User: The target is the bacterial transcriptional activator HlyU: MNIELMQERADHAVVLLKALANERRLFILCYLLNEGEMCVGEMNKKLGLSQSALSQHLAWLRKDNLVTTRKEAQTVFYSLKSDEVREMIHLLNNIYCH
The starting minibinder is: DNVLSKKARKDFKRKLRKQVNKLNKMPTERQVIEAFLVEALPFFMELEKELGEDEFYSDESDPILKKVFLELVPVLKEVAKEVEKENAERRKAQ

This is the structural model for those sequences.
């Protein structure tokens, strides 16, 4: 991606920035980067969010194609969907998420 | 009309230069763009805090958020040109 293309696709960049602008979603994405995938129960233990708050954040991230799911038995696992998101979270993890 | 003040854009450039300076000695354009996105994030985080989640994520906020993003792009272009010039000078010294 170059600067001219990013400027032309500003709506796409804004969607990414909107998703990442919340500290709770940023930490969800950092955990998914570091763990590869996580179920909701594991995320809830790490973040201390209510189940409804976590579900709202996950629904937003899935709607914007930042996370994806797979089902194994009765468990749903979340993981990062986008290489652009993974690369950005890798950078943020080094700066903000110790 | 600009959403961001001249001071806000100057402060953003200063922070962007700090992020770029933490990279290797000859950062790529991609690495400068990534640093730009990292520094754009606090502006969006501040807006989300001020507006609240419901308003921030509404369709009504999209034009303002897009305008904020686009007002920062000239700053990105300035820094990218500076880095390109610095990289060219370093290649000559090698």
């Amino acid at each position: 991606m170059n600067i001219e293309l990013m400027q032309e696709r500003a709506d796409h960049a804004v969607v990414l920035l909107k998703a990442l602008a919340n500290e709770r979603r940023l930490f969800i994405l950092c955990y998914l980067l570091n763990e590869g995938e996580m179920c909701v129960g594991e995320m809830n233990k790490k973040l201390g969010l209510s189940q409804s708050a976590l579900s709202q954040h996950l629904a937003w991230l899935r709607k914007d194609n930042l996370v994806t799911t797979r089902k194994e038995a009765q468990t749903v696992f979340y993981s990062l969907k986008s290489d652009e998101v993974r690369e950005m979270i890798h950078l943020l993890n080094n700066i903000y998420c110790h | 009309d600009n959403v961001l003040s001249k001071k806000a854009r100057k402060d953003f450039k200063r922070k962007l230069r700090k992020q770029v300076n933490k990279l290797n000695k000859m950062p790529t354009e991609r690495q400068v763009i990534e640093a730009f996105l990292v520094e754009a994030l606090p502006f969006f985080m501040e807006l989300e805090k001020e507006l609240g989640e419901d308003e921030f994520y509404s369709d009504e906020s999209d034009p303002i958020l897009k305008k904020v993003f686009l007002e920062l792009v000239p700053v990105l272009k300035e820094v990218a040109k500076e880095v390109e010039k610095e990289n060219a000078e370093r290649r000559k010294a090698q």
Where do they meet?

Expert: Binder helices 2 and 4 cover a largely hydrophobic surface that includes target I3, M6, A10, L17, A21, M88 and L92. Binder helix 3 sits by a more polar patch around target K18, N22 and R25. All structures and effects on binding here come from computation, not experiment.

User: Is the L23N/Y57E variant expected to keep, gain or lose binding?

Expert: It is expected to keep it. In binder helix 3, E57 replaces tyrosine's hydrogen bond to target R25 with a salt bridge and still touches target W60. Binder E48 loses its hydrogen bond to target N22, perhaps offsetting that. Binder position 23 has no steady contact either way.

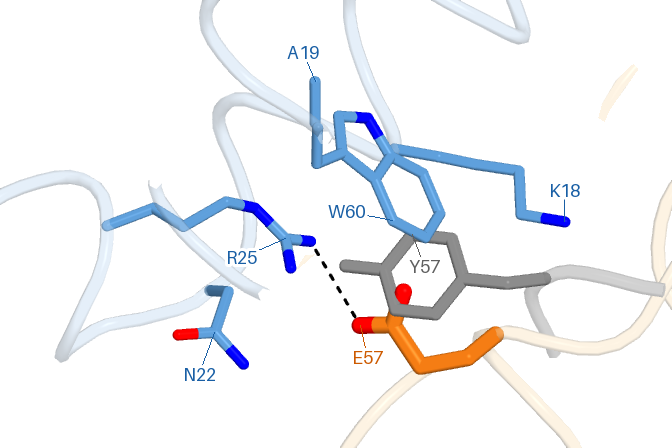
Y57E near target K18, R25 and W60, with the old side chain gray, the new one orange and target residues blue. In every panel, a dashed line is a polar contact in that particular model; only those that persist from model to model count as bonds in the text.

User: Does F69I/A80V strengthen the binder's hold?

Expert: No, predicted binding stays roughly where it was. In helix 4, binder F69 spans target M6, A10, A13, V14 and L17, while I69 reaches only the alanines. Binder V80 loses a faint touch on target I3. New backbone hydrogen bonds to target K18 may compensate.

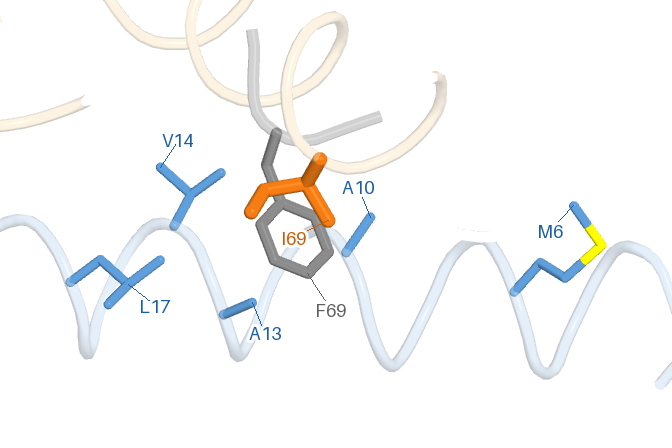
F69I beside target M6, A10, A13, V14 and L17.

User: Is I33V a neutral change for binding?

Expert: Yes, it is predicted to be neutral. The shorter side chain in binder helix 2 keeps target N2 and I3 but lets go of M6, suggesting that this contact is dispensable.

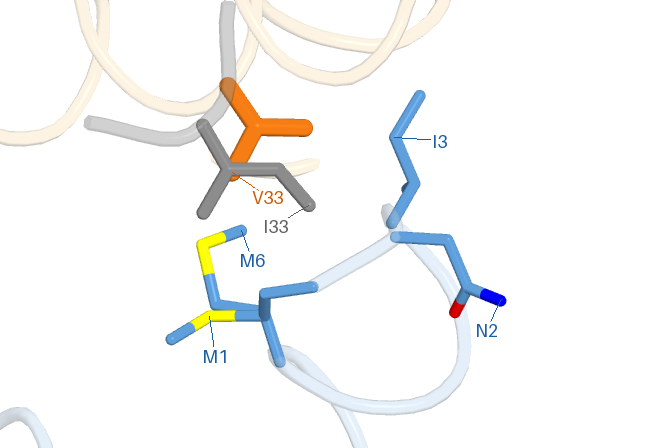
I33V beside target M1, N2, I3 and M6.

User: Should L37F/F44I/F56L/K81E keep, gain or lose binding?

Expert: It is predicted to lose binding. In helix 2, binder F37 adds target M6 and L17, while binder I44 gives up target K18. Binder L56 loses the ring's packing against target K18 and A21, and binder position 81 stays off the interface. The lost aromatic packing may be responsible, though no mutation is isolated.

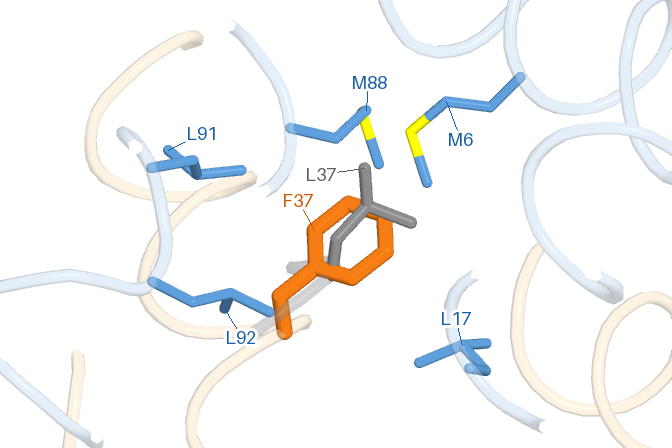
L37F among target M6, L17, M88, L91 and L92.

User: Does A40G/L70F tighten binding?

Expert: No, modelled binding gets weaker. Binder G40 loses a glancing contact with target L17, and binder F70 rests on target A10 just as leucine does. Glycine may destabilize helix 2, while the larger ring finds no new partner.

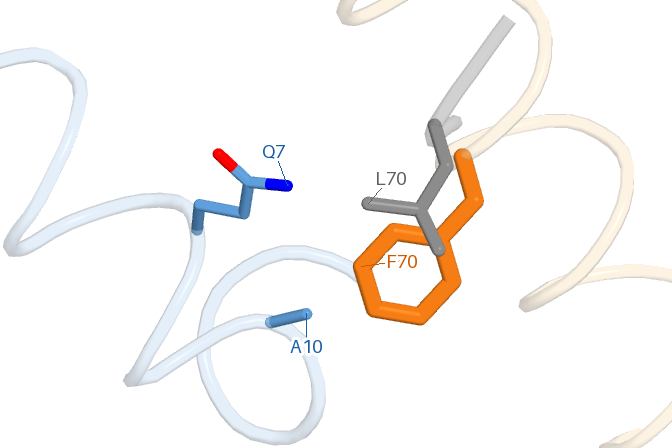
L70F beside target Q7 and A10.

User: Is M45W neutral?

Expert: No, it is predicted to be detrimental. Binder M45 in helix 2 lies against target A21. Tryptophan keeps that contact, reaches target L26 and Y96, and hydrogen bonds to the target backbone at L20 and A21. These added contacts don't explain the loss, though the ring may be too bulky.

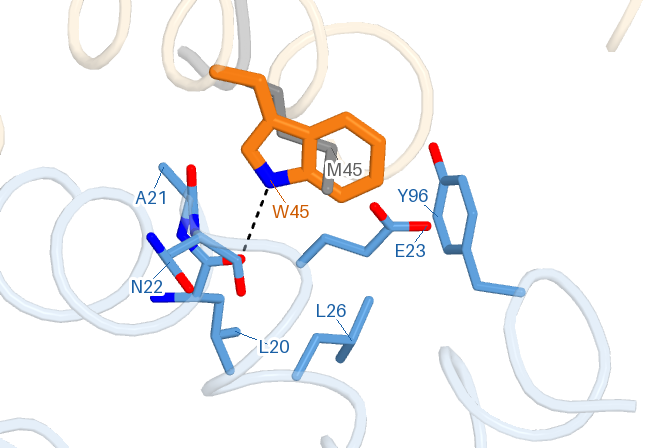
M45W among target L20, A21, L26 and Y96.

User: Would A40M/K66H keep, gain or lose binding?

Expert: The prediction is that it keeps it. Binder M40 settles against target L17, while H66 in binder helix 4 gives up the salt bridge to target D11 and adds contact with V14. Extra packing may balance the lost charge pair.

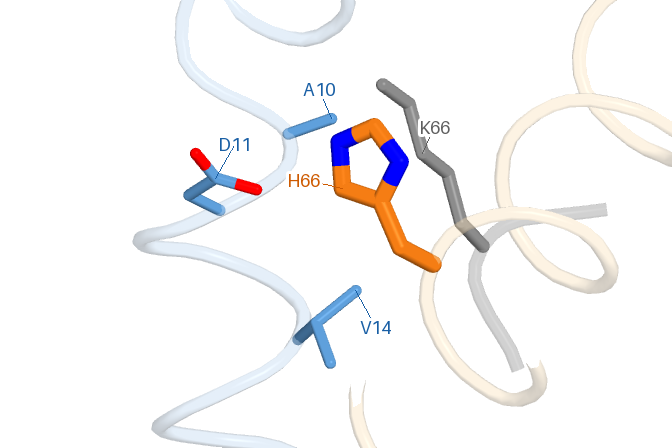
K66H beside target A10, D11 and V14.

User: Does R30P/L41I/K66E/V73A strengthen the hold?

Expert: No, computed binding hardly moves. Binder P30 and E66 lose the salt bridges to target E87 and D11, respectively. Binder I41 keeps target L20 and L92 but drops A21, and binder A73 still meets target Q7. Neither salt bridge seems essential.

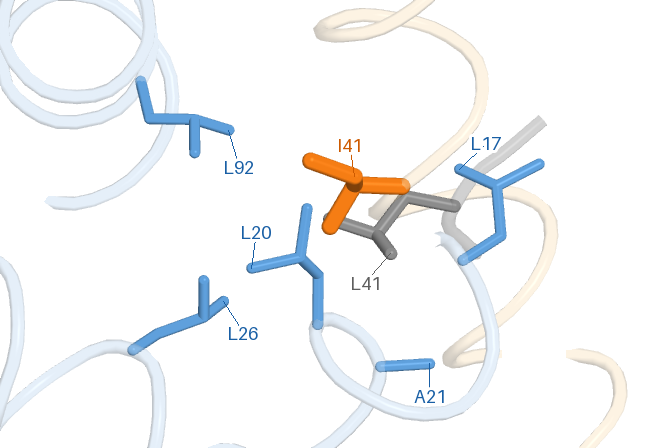
L41I among target L17, L20, A21, L26 and L92.

User: Is E53D neutral as far as binding goes?

Expert: No, it brings a large predicted gain. In helix 3, binder E53 hydrogen bonds to target N22. Aspartate instead packs against N22 and forms a salt bridge with target R25. The charge is the same, so being one methylene shorter probably positions the carboxylate better in this basic patch. This variant replaces the starting binder as the best design so far.

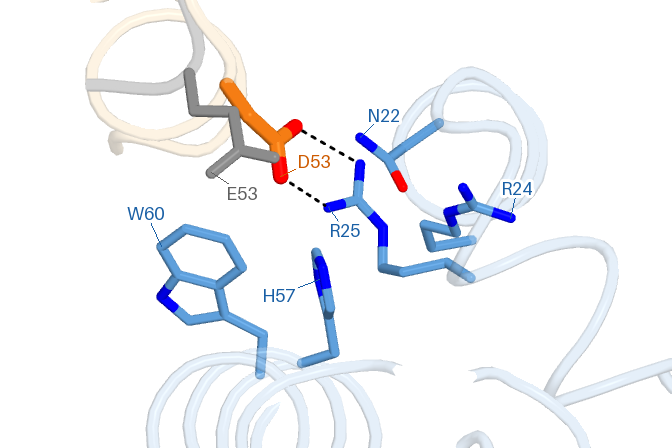
E53D near target N22, R24, R25, H57 and W60.

User: On top of E53D, is P42L/Y57D expected to keep, gain or lose binding?

Expert: It is expected to gain. Binder P42 only grazes target Y96, whereas leucine packs against it and may also make helix 2 more regular. Binder D57 gives up tyrosine's contacts with target D64, keeps W60, and forms a salt bridge with target R25 as binder D53 loses its own. Either mutation could account for the gain, and both carry forward.

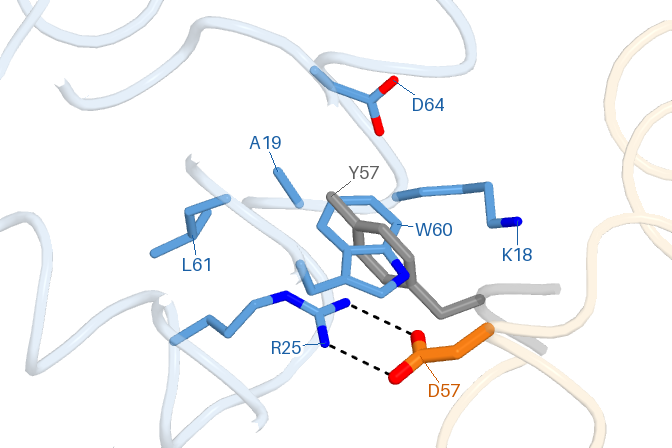
Y57D near target K18, R25, W60 and D64.

User: Does A40P/L70P strengthen binding?

Expert: No, predicted binding is far weaker. Beforehand, binder A40 brushes target L17 and binder L70 lies against target Q7 and A10. The variant cannot be placed reliably on the target, so its contacts are unknown. Proline lacks the backbone amide hydrogen that a helix needs, and probably disrupts helices 2 and 4 here.

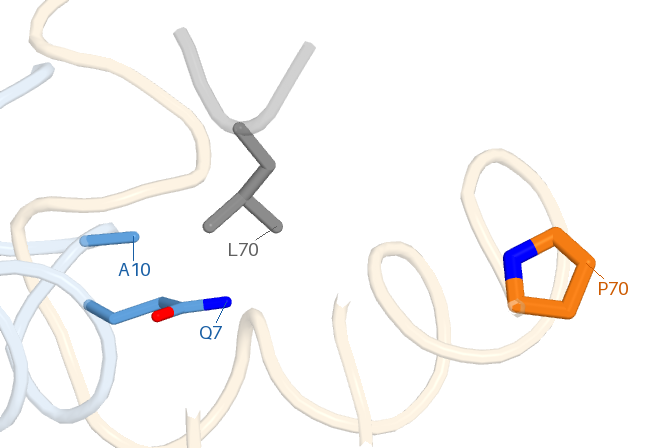
L70P near target Q7 and A10, with the variant laid onto the earlier design's pose.

User: Is V75L a neutral mutation?

Expert: Yes, it is computed to be neutral and is not kept. Neither side chain at this binder helix 4 position steadily touches the target, which may be why the swap matters little.

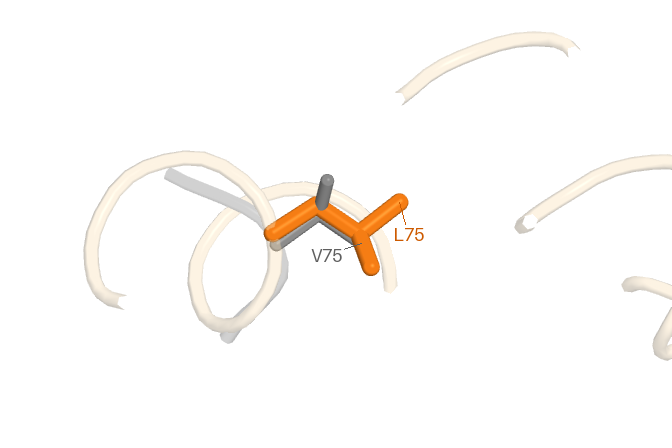
V75L, with no target residue close enough to be drawn.

User: Should N24Y/E34D/P74G/A80Y keep, gain or lose binding?

Expert: It is predicted to gain. In helix 4, binder Y80 packs against target I3, which alanine scarcely reaches. Binder D34 stays against target L91, while binder Y24, in a loop, and G74 make no steady contact. Elsewhere, binder L23 picks up target I95, and binder E29 hydrogen bonds to the backbone of target I3. Better coverage of I3 is a plausible cause, but this trial cannot separate the mutations. All four join the best design so far.

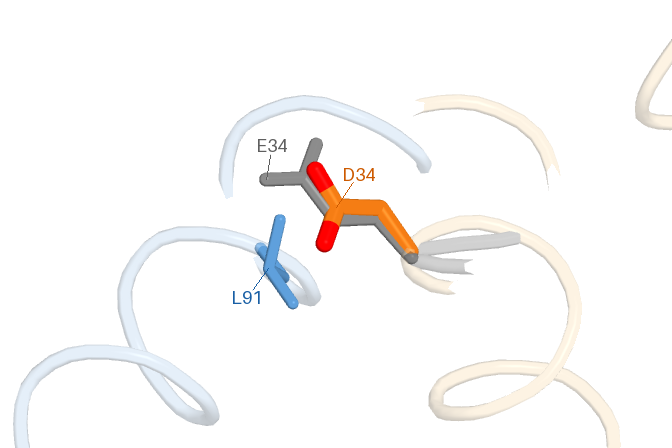
E34D beside target L91.

User: Does I33F/F56D improve the binder's grip?

Expert: No, modelled binding drops sharply. Binder F33 meets target M6 instead of M1, N2 and I3, and binder E29 also loses target N2 and I3. Binder D56 abandons target K18 and A21 and only skims W60. An acid appears to be a poor substitute for the ring's packing, even near a lysine, though either mutation may contribute.

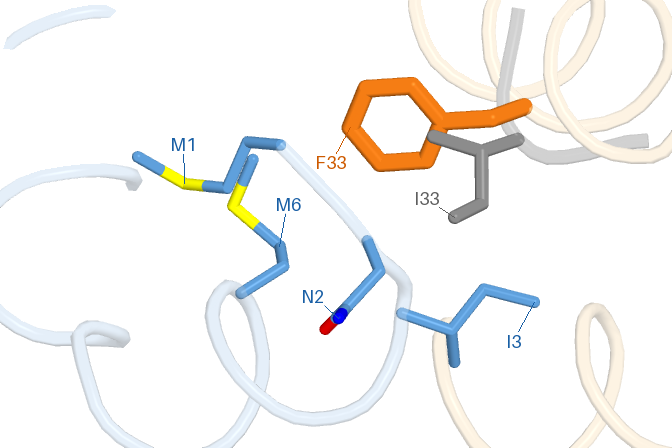
I33F beside target M1, N2, I3 and M6.

User: Is the reversal D53E neutral?

Expert: Yes, it is predicted to be neutral, so D53 stays. In this design, binder D53 hydrogen bonds to target N22 and forms a salt bridge with target R24. Glutamate loses that bridge but hydrogen bonds to target N22 and H57. Aspartate's earlier advantage seems to depend on context, perhaps because binder D57 now pairs with target R25.

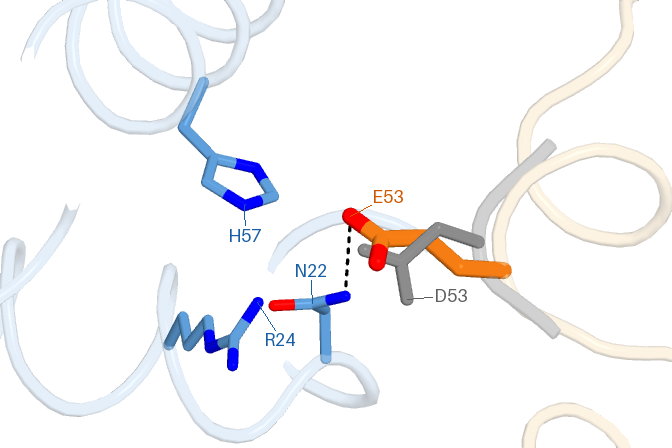
D53E near target N22, R24 and H57.

User: Would L23V/F56Y keep, gain or lose binding?

Expert: It is expected to lose binding. In helix 1, the shorter binder V23 no longer reaches target I95. Binder Y56 adds hydrogen bonds to the target backbone at L17 and K18 but stops packing against A21. The polar gains may not repay the lost hydrophobic contacts.

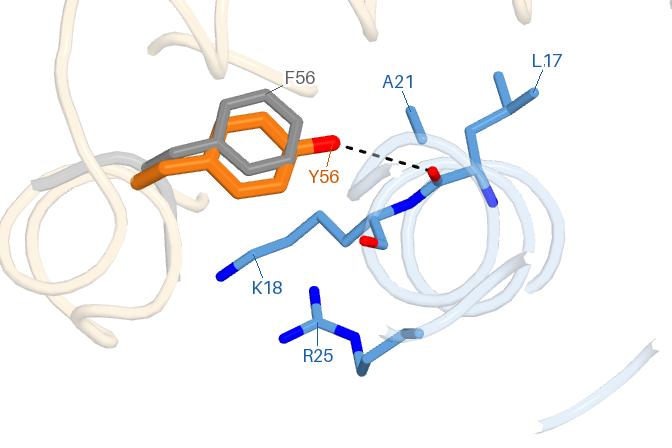
F56Y beside target L17, K18, A21 and R25.

User: Does D34K/F69E strengthen binding?

Expert: No, predicted binding is much weaker. Binder K34 still touches target L91, but binder E69 loses target M6 and L17, and binder Q19 and L23 leave target I95. The earlier F69I variant also loses M6 and L17 yet is tolerated, so burying a charge on this hydrophobic surface is the likelier problem. The charge reversal at binder position 34 could contribute too.

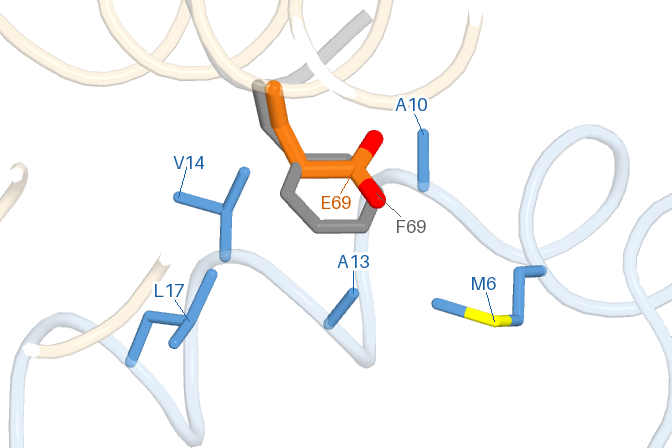
F69E beside target M6, A10, A13, V14 and L17.

User: Which design is best overall?

Expert: The one carrying N24Y/E34D/P42L/E53D/Y57D/P74G/A80Y. Its predicted binding is far better than the starting binder's, and its interface is modelled with confidence. Its sequence is: DNVLSKKARKDFKRKLRKQVNKLYKMPTERQVIDAFLVEALLFFMELEKELGDDEFDSDESDPILKKVFLELVGVLKEVYKEVEKENAERRKAQ

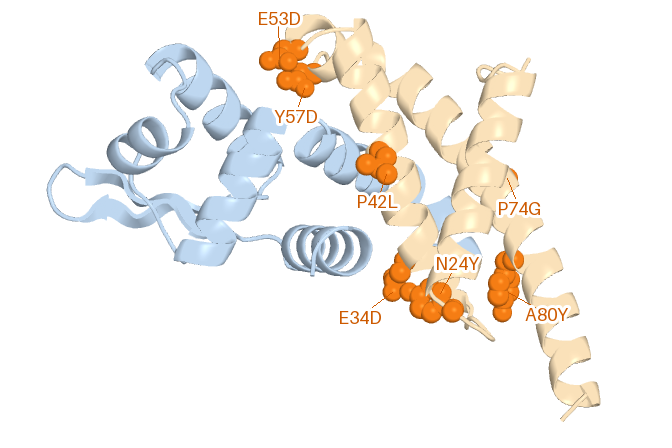
The final complex, with the target pale blue, the binder pale orange and side chains that differ from the start as orange spheres.

User: What does this target want from a binder?

Expert: The predictions favor a hydrophobic center with an acidic edge. Binder L37, V38, L41 and L42 cover the target stretch from M88 to Y96, helped by binder L23 on target I95. Binder I33 and Y80 meet target I3. Binder position 69 suits a nonpolar side chain facing target A10 and A13. Phenylalanine is favored at binder position 56, against target K18 and A21: every variant replacing it fares worse, though each carries other mutations.

At the edge, the favored design pairs binder D53 and D57 with target R24 and R25, and glutamate serves about as well at binder position 53 in that setting.

The predictions argue against tryptophan at binder position 45. With less certainty, because the mutations come in groups, they also discourage an acid at binder 56 or 69, a large ring at 33, glycine at 40, and proline at 40 or 70.